# Mutations in a nanobody modelled against a MaoC family dehydratase

The surface this nanobody covers on its target, a MaoC family dehydratase from a Candidatus Competibacteraceae bacterium, is a stretch of strands and neighbouring loops where charged and hydrophobic side chains mingle. Nothing here was measured experimentally: the structures and the effects on binding are all computed predictions.

Target sequence: MSRYYFDDLTLGQRFRSEAVHVDESEIIAFARLYDPQSFHTDPELAKQTVFGGLLAPGLYTLCLSFGQWFRLNNWESFGSPGLDKLRWIKPLRPGDSLHVETEILSLRASQSKPDRGIVIFRHEAYNQNQELIMTLECTDFVRRRPTPASSGDSTENSTGDHHG

Starting nanobody: DVQLQESGGGLVQAGGSLRLSCAASGSFSNFLVSGWWRQAPGKEREFVARITDRGSTYLADSVKGRFTISIDSAENTLALQMNRLKPEDTAVYYCFAVDFGSYWGQGTQVTVSS

The two are predicted to dock like this:
Amino acid sequence: MSRYYFDDLTLGQRFRSEAVHVDESEIIAFARLYDPQSFHTDPELAKQTVFGGLLAPGLYTLCLSFGQWFRLNNWESFGSPGLDKLRWIKPLRPGDSLHVETEILSLRASQSKPDRGIVIFRHEAYNQNQELIMTLECTDFVRRRPTPASSGDSTENSTGDHHG
Amino acid sequence: DVQLQESGGGLVQAGGSLRLSCAASGSFSNFLVSGWWRQAPGKEREFVARITDRGSTYLADSVKGRFTISIDSAENTLALQMNRLKPEDTAVYYCFAVDFGSYWGQGTQVTVSS
Repeated sequence: MSRYYFDDLTLGQRFRSEAVHVDESEIIAFARLYDPQSFHTDPELAKQTVFGGLLAPGLYTLCLSFGQWFRLNNWESFGSPGLDKLRWIKPLRPGDSLHVETEILSLRASQSKPDRGIVIFRHEAYNQNQELIMTLECTDFVRRRPTPASSGDSTENSTGDHHG
Repeated sequence: DVQLQESGGGLVQAGGSLRLSCAASGSFSNFLVSGWWRQAPGKEREFVARITDRGSTYLADSVKGRFTISIDSAENTLALQMNRLKPEDTAVYYCFAVDFGSYWGQGTQVTVSS
């Protein structure tokens, strides 16, 4: 599997993950720790709500989506300053499946740190019926392709980015 | 509060083409996802095609290579170009759009005769 350096990425490039099955027991285990509302933890009580059955917490859907992204991702990434524009569009339920489509929105070489670029990208999570479930924007720092080491640097007229 | 209205449906012979259009009271360029679903008699509603606000498209396997989805920003319409139509493409076609809510049109009939 080829690794992608910042220099290998292109604006508008898209990636598609495999689908993952949404498991009821995983929803309940997650919800008990992180969002212990009854319609996320108790299938029988959830049936009696306006939701008509158990739902995944929004944060579970986010984590599941990141799992699919990281299983597919082969970028030389080494950190992220944040997430933006997170929106939950449609609930995820036990028995659904989910996959993620990701698009590069912006590529910008770092001026202060020449070993990296800054990539902004959007995740779109879709269910088995191709309905949008969730979307967000992410920012990653991605390594630039290493340059060969240079032994002679200050002998020429112009600044080079590259020392051989 | 967004209204979607389909047009362009009708009767066509197998192998023919139709172009469906969907008009919106809001701007199609601002929906996160827009698309088309269809429902044949006695069947469940099924996905046909979707397009994002950035122009990325995805089509169901059954129509891939025959149908094209696009947004015309100047006309503020979502279009579905349907080529090489088959009798199994006969259905009511529904326009669909999502921003912070989900919106559906009332549907337009497409009938493909053999």

Numbering is sequential along each chain. Each trial mutates the running best, initially the starting nanobody, and is compared with it.

1. What comes of changing T to S at position 52 and D to S at position 99? The pair is predicted to weaken binding greatly. In CDR2, T52 grazes the target's R122, E124 and Y126, while D99 in CDR3 only brushes the target's I89. The variant has no reliable pose, and these faint contacts do not explain the loss.

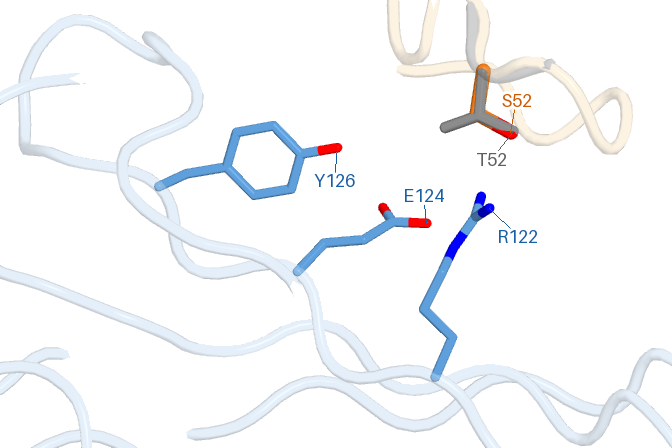
T to S at position 52, laid onto the earlier pose near R122, E124 and Y126, with the old side chain gray, the new one orange and target residues blue. Each close-up shows one of several predicted models, with close polar atoms joined by dashes; a bond that most other predictions lack is treated as absent in the text.

2. How does the nanobody fare with T to K at position 52 and S to G at position 56? These mutations are predicted to destabilize the complex severely. S56 in CDR2 rests against the target's R14 and hydrogen-bonds to it, which glycine's missing side chain rules out. Lysine also brings a long, positive side chain near the target's R122. Either could matter, but the variant cannot be placed with confidence.

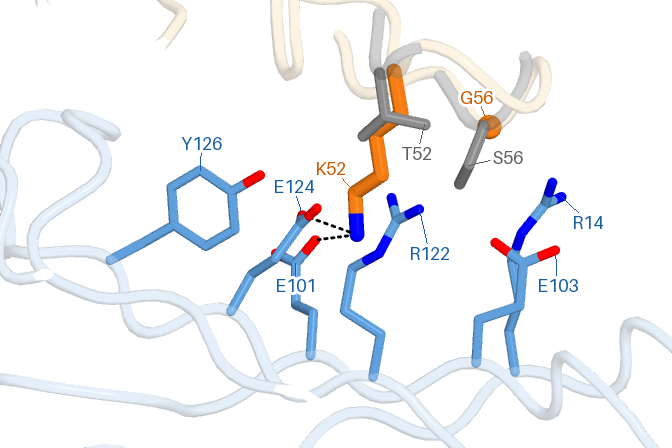
T to K at position 52 and S to G at position 56, with target R14, E103, R122 and E124.

3. What does V to S at position 33 do alone? It is predicted to weaken binding sharply. V33 in CDR1 lies against the target's L132, a hydrophobic pairing. A smaller, polar serine may cover that leucine less well in this design, though no dependable pose is available to check.

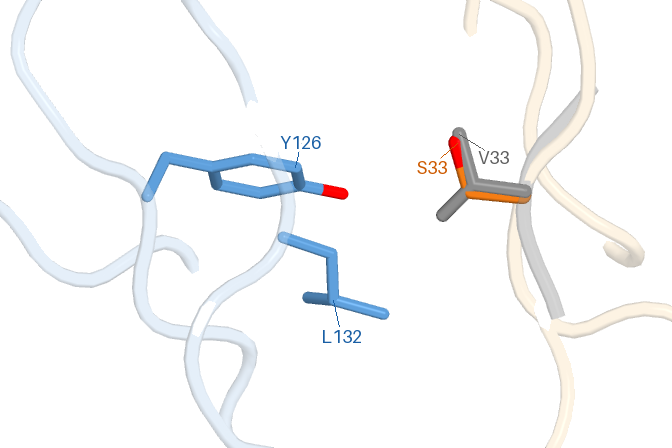
V to S at position 33, beside target Y126 and L132.

4. What about V to P at position 33 with F to L at position 100? The combination is predicted to destabilize the complex greatly, and its pose is uncertain. Proline replaces the valine touching the target's L132 and constrains the backbone. Leucine removes the CDR3 ring that lies against the target's R87, and aromatic rings generally suit arginine. Their effects cannot be separated.

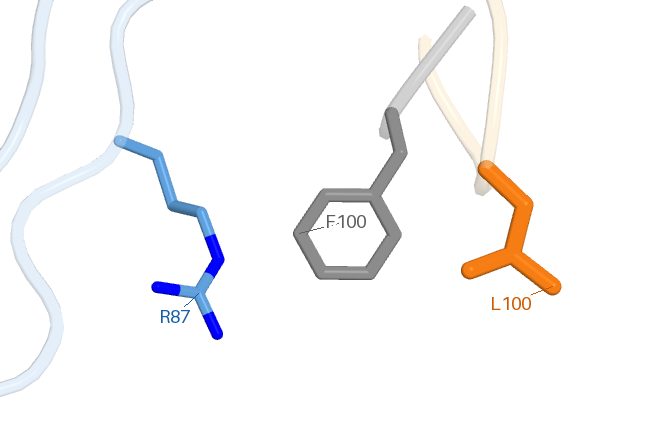
F to L at position 100, laid onto the earlier pose beside target R87.

5. What follows from R to N at position 54 and F to Q at position 100? Together they are predicted to weaken binding by a wide margin. R54 in CDR2 stretches along the target's E103 and L105, and F100 meets the target's R87. Both replacements are smaller, neutral amides that may cover less surface, but their placement is unresolved.

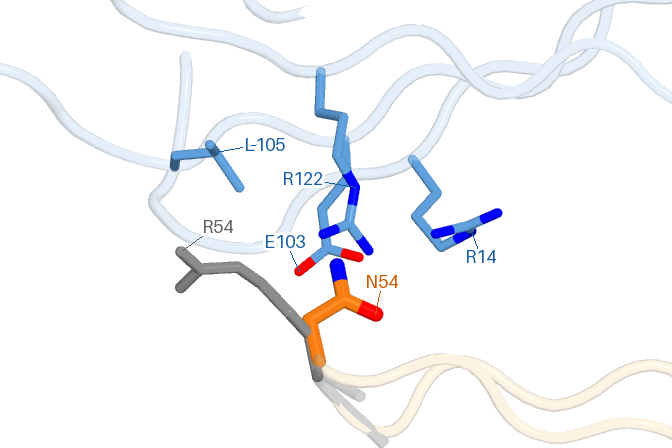
R to N at position 54, laid onto the earlier pose near target E103 and L105.

6. What is the effect of R to E at position 54 and Y to L at position 58? The pair is predicted to destabilize the complex heavily, leaving no trustworthy pose. Glutamate would put a negative charge near the target's E103, inviting repulsion. Leucine lacks the ring with which Y58 in CDR2 leans on the target's R16 and Q130.

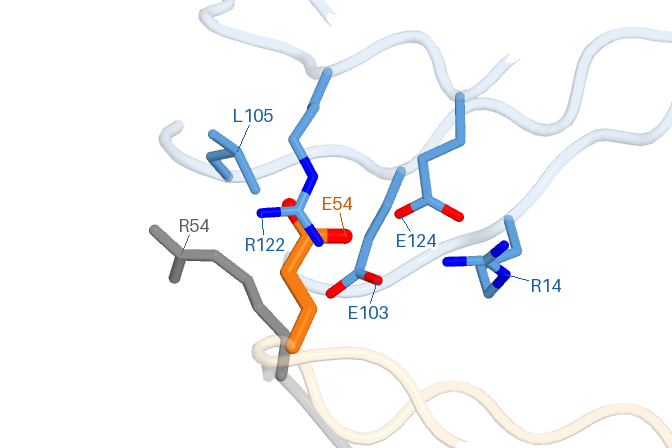
R to E at position 54, laid onto the earlier pose near target E103, L105 and E124.

7. How do L to G at position 32 and R to T at position 50 work out? Binding is predicted to weaken drastically. L32 in CDR1 touches the target's L132. R50 in CDR2 forms a salt bridge with the target's E101, hydrogen-bonds to Y126 and Q130, and lies against Y126, despite the like charge of R16 nearby. Glycine and threonine are probably too short to preserve these contacts, and no firm pose emerges.

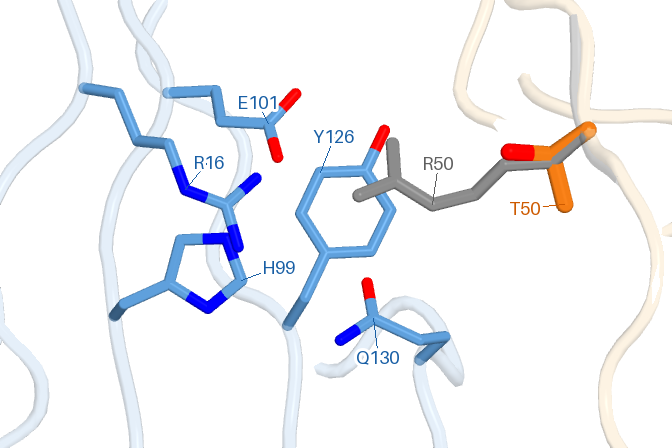
R to T at position 50, laid onto the earlier pose among target R16, E101, Y126 and Q130.

8. What happens with D to R at position 99? This charge reversal is predicted to strengthen binding, and it enters the running best. Both residues merely skim the target's I89. Elsewhere, the nanobody's framework W37 loses contact with the target's E131, and its F100 parts from R87. The contacts do not account for the gain.

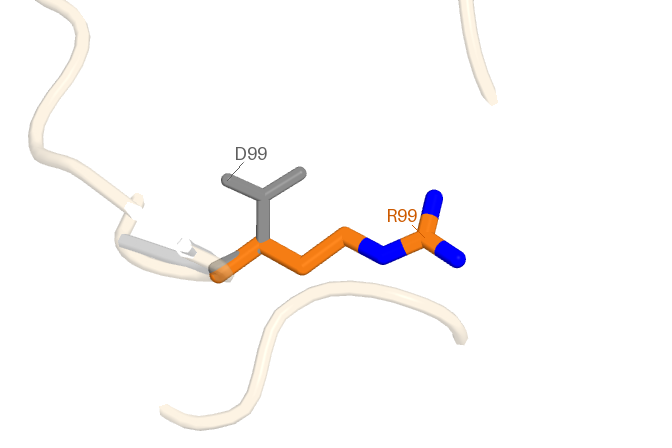
D to R at position 99, with no target residue close enough to draw.

9. What do L to I at position 32 and V to A at position 98 bring? They are predicted to stabilize the complex, and both are carried forward. In the running best, L32 touches the target's L132 and T135; I32 meets L132 and R122. V98 in CDR3 only grazes the target's I89 and L132, whereas A98 sits against L132. The nanobody's V33 also gains contact with Y126, and its F100 returns to R87. A closer fit around L132 is a plausible reason, though neither mutation is isolated.

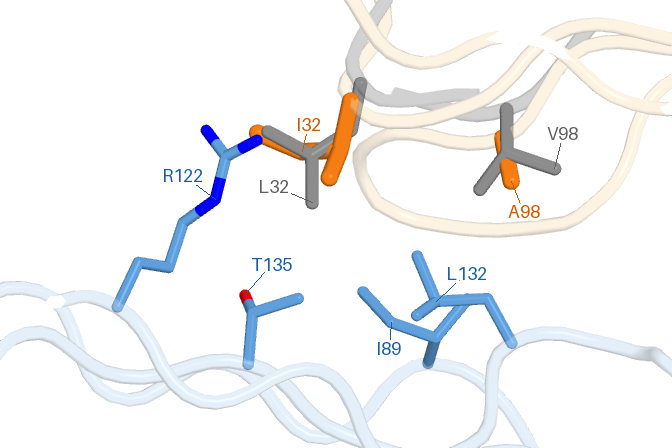
L to I at position 32 and V to A at position 98, with target I89, R122, L132 and T135.

10. What results from T to Y at position 52 and R to K at position 54? This pair is predicted to weaken binding markedly, with no convincing pose. T52 now lightly borders the target's R14, E103, R122, E124 and Y126, where tyrosine may be crowded. R54 now has a salt bridge to the target's E103, and lysine keeps its charge but not its shape.

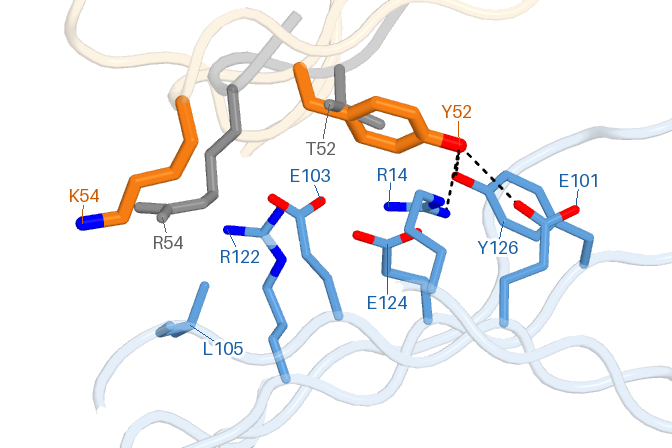
T to Y at position 52 and R to K at position 54, near target E103, L105, R122 and Y126.

11. How does the design respond to N to S at position 30 and V to S at position 33? The mutations are predicted to strengthen binding, and both join the running best. Position 30 in CDR1 makes no lasting target contact with either residue. S33 keeps valine's contact with the target's L132 but gives up Y126, which does not explain the gain. Compared with trial 3, serine at 33 has different company, including S30, I32, A98 and R99, so its effect appears to depend on context.

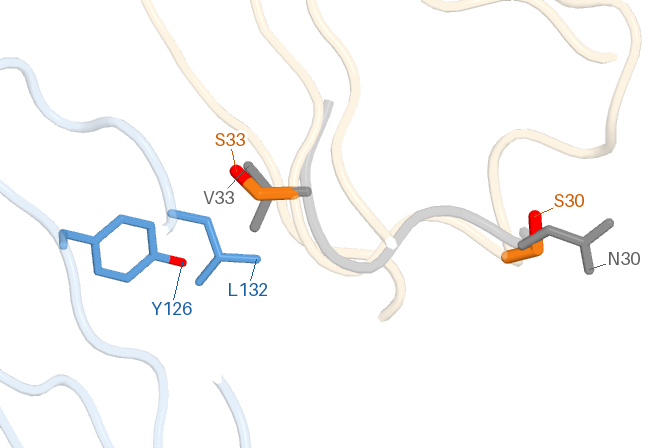
N to S at position 30 and V to S at position 33, with target Y126 and L132.

12. What does S to Y at position 33 change? It is predicted to destabilize the complex substantially. Tyrosine retains contact with the target's L132, reaches Y126 and hydrogen-bonds to the backbone of Q130. However, the nanobody's W37 loses its hydrogen bond to the target's N129 backbone and its contact with Q130, while A98 leaves L132. The large ring seems to make its own contacts at its neighbours' expense.

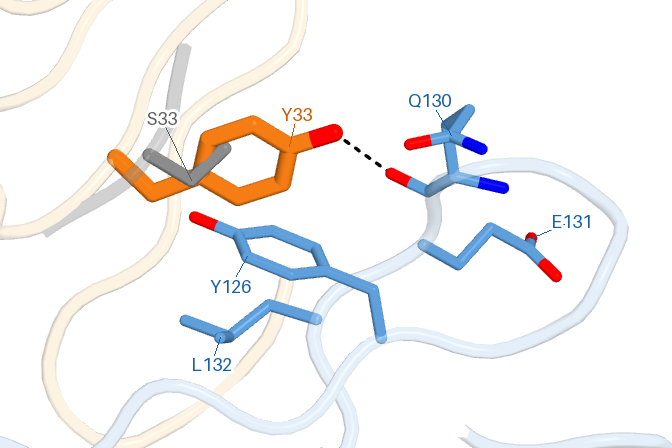
S to Y at position 33, among target Y126, Q130, E131 and L132.

13. What about R to K at position 54 with F to I at position 100? Binding is predicted to weaken greatly. K54 still touches the target's E103 but loses arginine's salt bridge there and its contact with L105. I100 leaves the target's R87 and only brushes W88 and I89. A new hydrogen bond from the nanobody's S56 to E103 apparently cannot offset these losses.

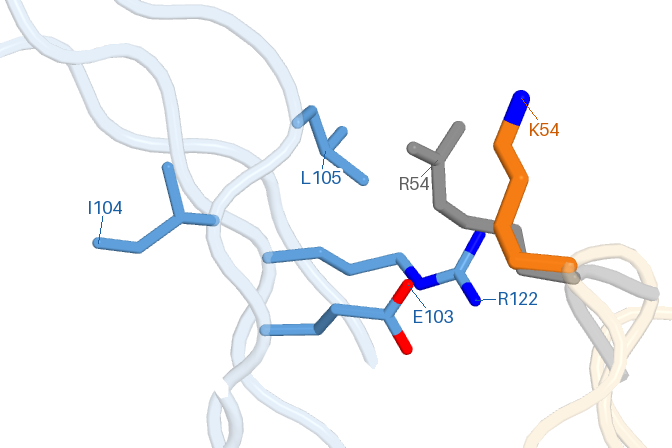
R to K at position 54, beside target E103, L105 and R122.

14. What comes of T to R at position 52 and D to Y at position 53? The pair is predicted to destabilize the complex severely. Unlike the lightly engaged threonine, R52 forms salt bridges with the target's E103 and E124, but it also presses against R14 and approaches R122, both positive. In CDR2, Y53 touches and hydrogen-bonds to R122, replacing the salt bridge from D53. Repulsion and the lost charge pair may outweigh the new bonds.

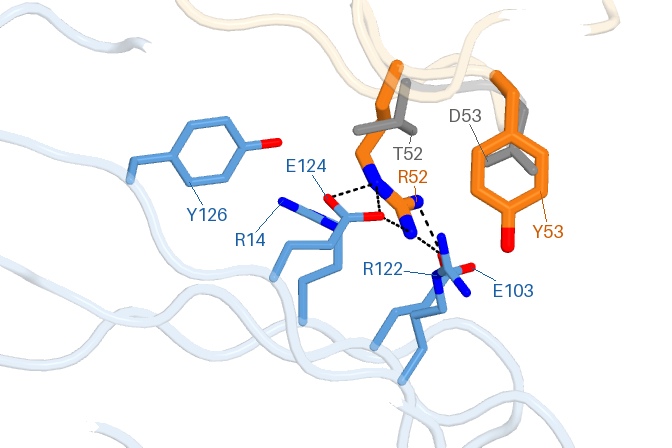
T to R at position 52 and D to Y at position 53, with target R14, E103, R122 and E124.

15. How do T to D at position 52 and R to D at position 54 fare? They are predicted to weaken binding steeply, and the pose is indeterminate. Two negative charges would sit near the target's E103 and E124. Aspartate also cannot reproduce R54's salt bridge to E103 and is probably too short to reach L105.

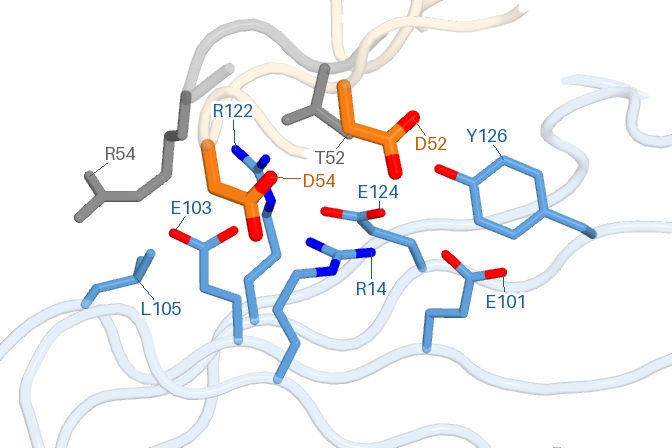
T to D at position 52 and R to D at position 54, laid onto the earlier pose near target E103 and E124.

16. What happens with R to M at position 50 and R to W at position 54? These mutations are predicted to destabilize the complex greatly. Both new residues are large but uncharged, so neither can keep the arginines' salt bridges to the target's E101 and E103. Bulk alone seems a poor substitute, although no reliable pose shows where they settle.

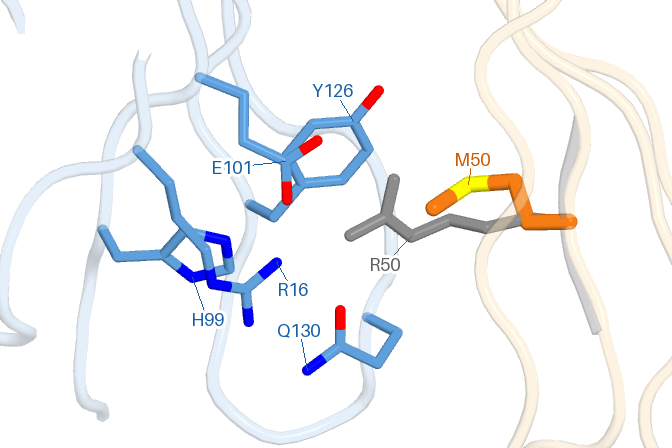
R to M at position 50, laid onto the earlier pose near target R16, E101, Y126 and Q130.

17. What is the effect of R to E at position 99? It is predicted to weaken binding sharply. Glutamate, like arginine, just grazes the target's I89, and the nanobody's S56 gains a hydrogen bond to E103, so the contacts offer no explanation. Taken with trial 8, this suggests a preference for positive over negative charge here.

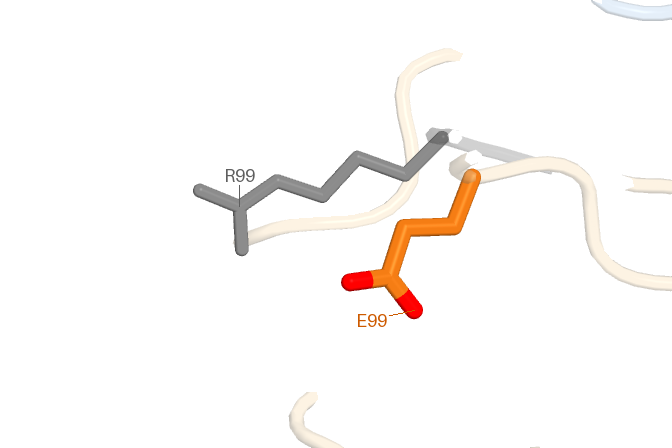
R to E at position 99, with no target residue near enough to draw.

18. What follows from G to E at position 101 and S to G at position 102? The pair is predicted to destabilize the complex heavily and yields no credible pose. Both original CDR3 residues have only marginal contact with the target's I89. Moving the flexible glycine or adding a charge might disturb the loop, but the contacts do not settle it.

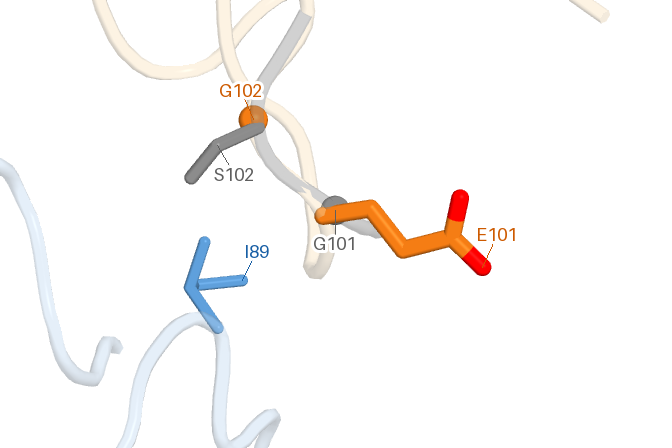
G to E at position 101 and S to G at position 102, laid onto the earlier pose near target I89.

The best design overall is that of trial 11, carrying S30, I32, S33, A98 and R99. It is predicted to bind far more strongly than the start, with a confidently modelled interface.

Final nanobody: DVQLQESGGGLVQAGGSLRLSCAASGSFSSFISSGWWRQAPGKEREFVARITDRGSTYLADSVKGRFTISIDSAENTLALQMNRLKPEDTAVYYCFAARFGSYWGQGTQVTVSS

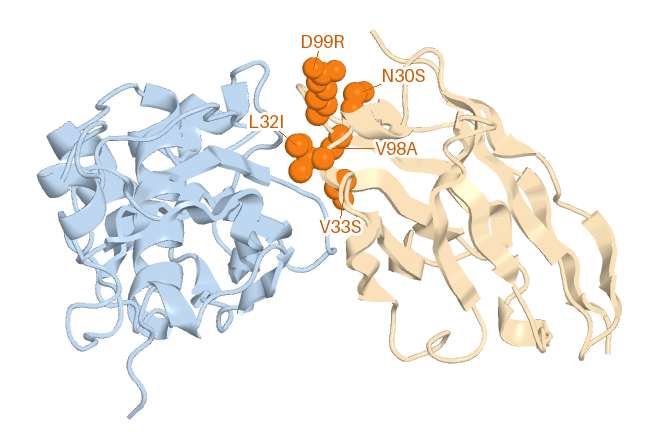
The final complex, with the target pale blue, the nanobody pale orange and side chains that differ from the start as orange spheres.

What does this target want from a binder? On the strands, the predictions favor matched charges: nanobody R50 with target E101, R54 with E103, and D53 with R122. They also favor keeping small T52 and S56 near the target's R14. These preferences come from paired mutations, so individual contributions remain uncertain.

Around the target's L132, the predictions favor a compact cluster of I32, S33 and A98, with I32 also reaching T135. Aromatic nanobody residues complete the modelled interface: W37 on the target's N129 to E131 loop, F47 on Q130, Y58 on R16 and Q130, and F100 on R87, although W37 and F47 are never varied. Arginine is favored at 99 despite its scant contact.

The predictions argue against acidic residues at 54 or 99, large or charged residues at 52, tyrosine at 33, and removing the CDR2 salt bridges. They also suggest judging a new contact by what it displaces, and a mutation by the design that surrounds it.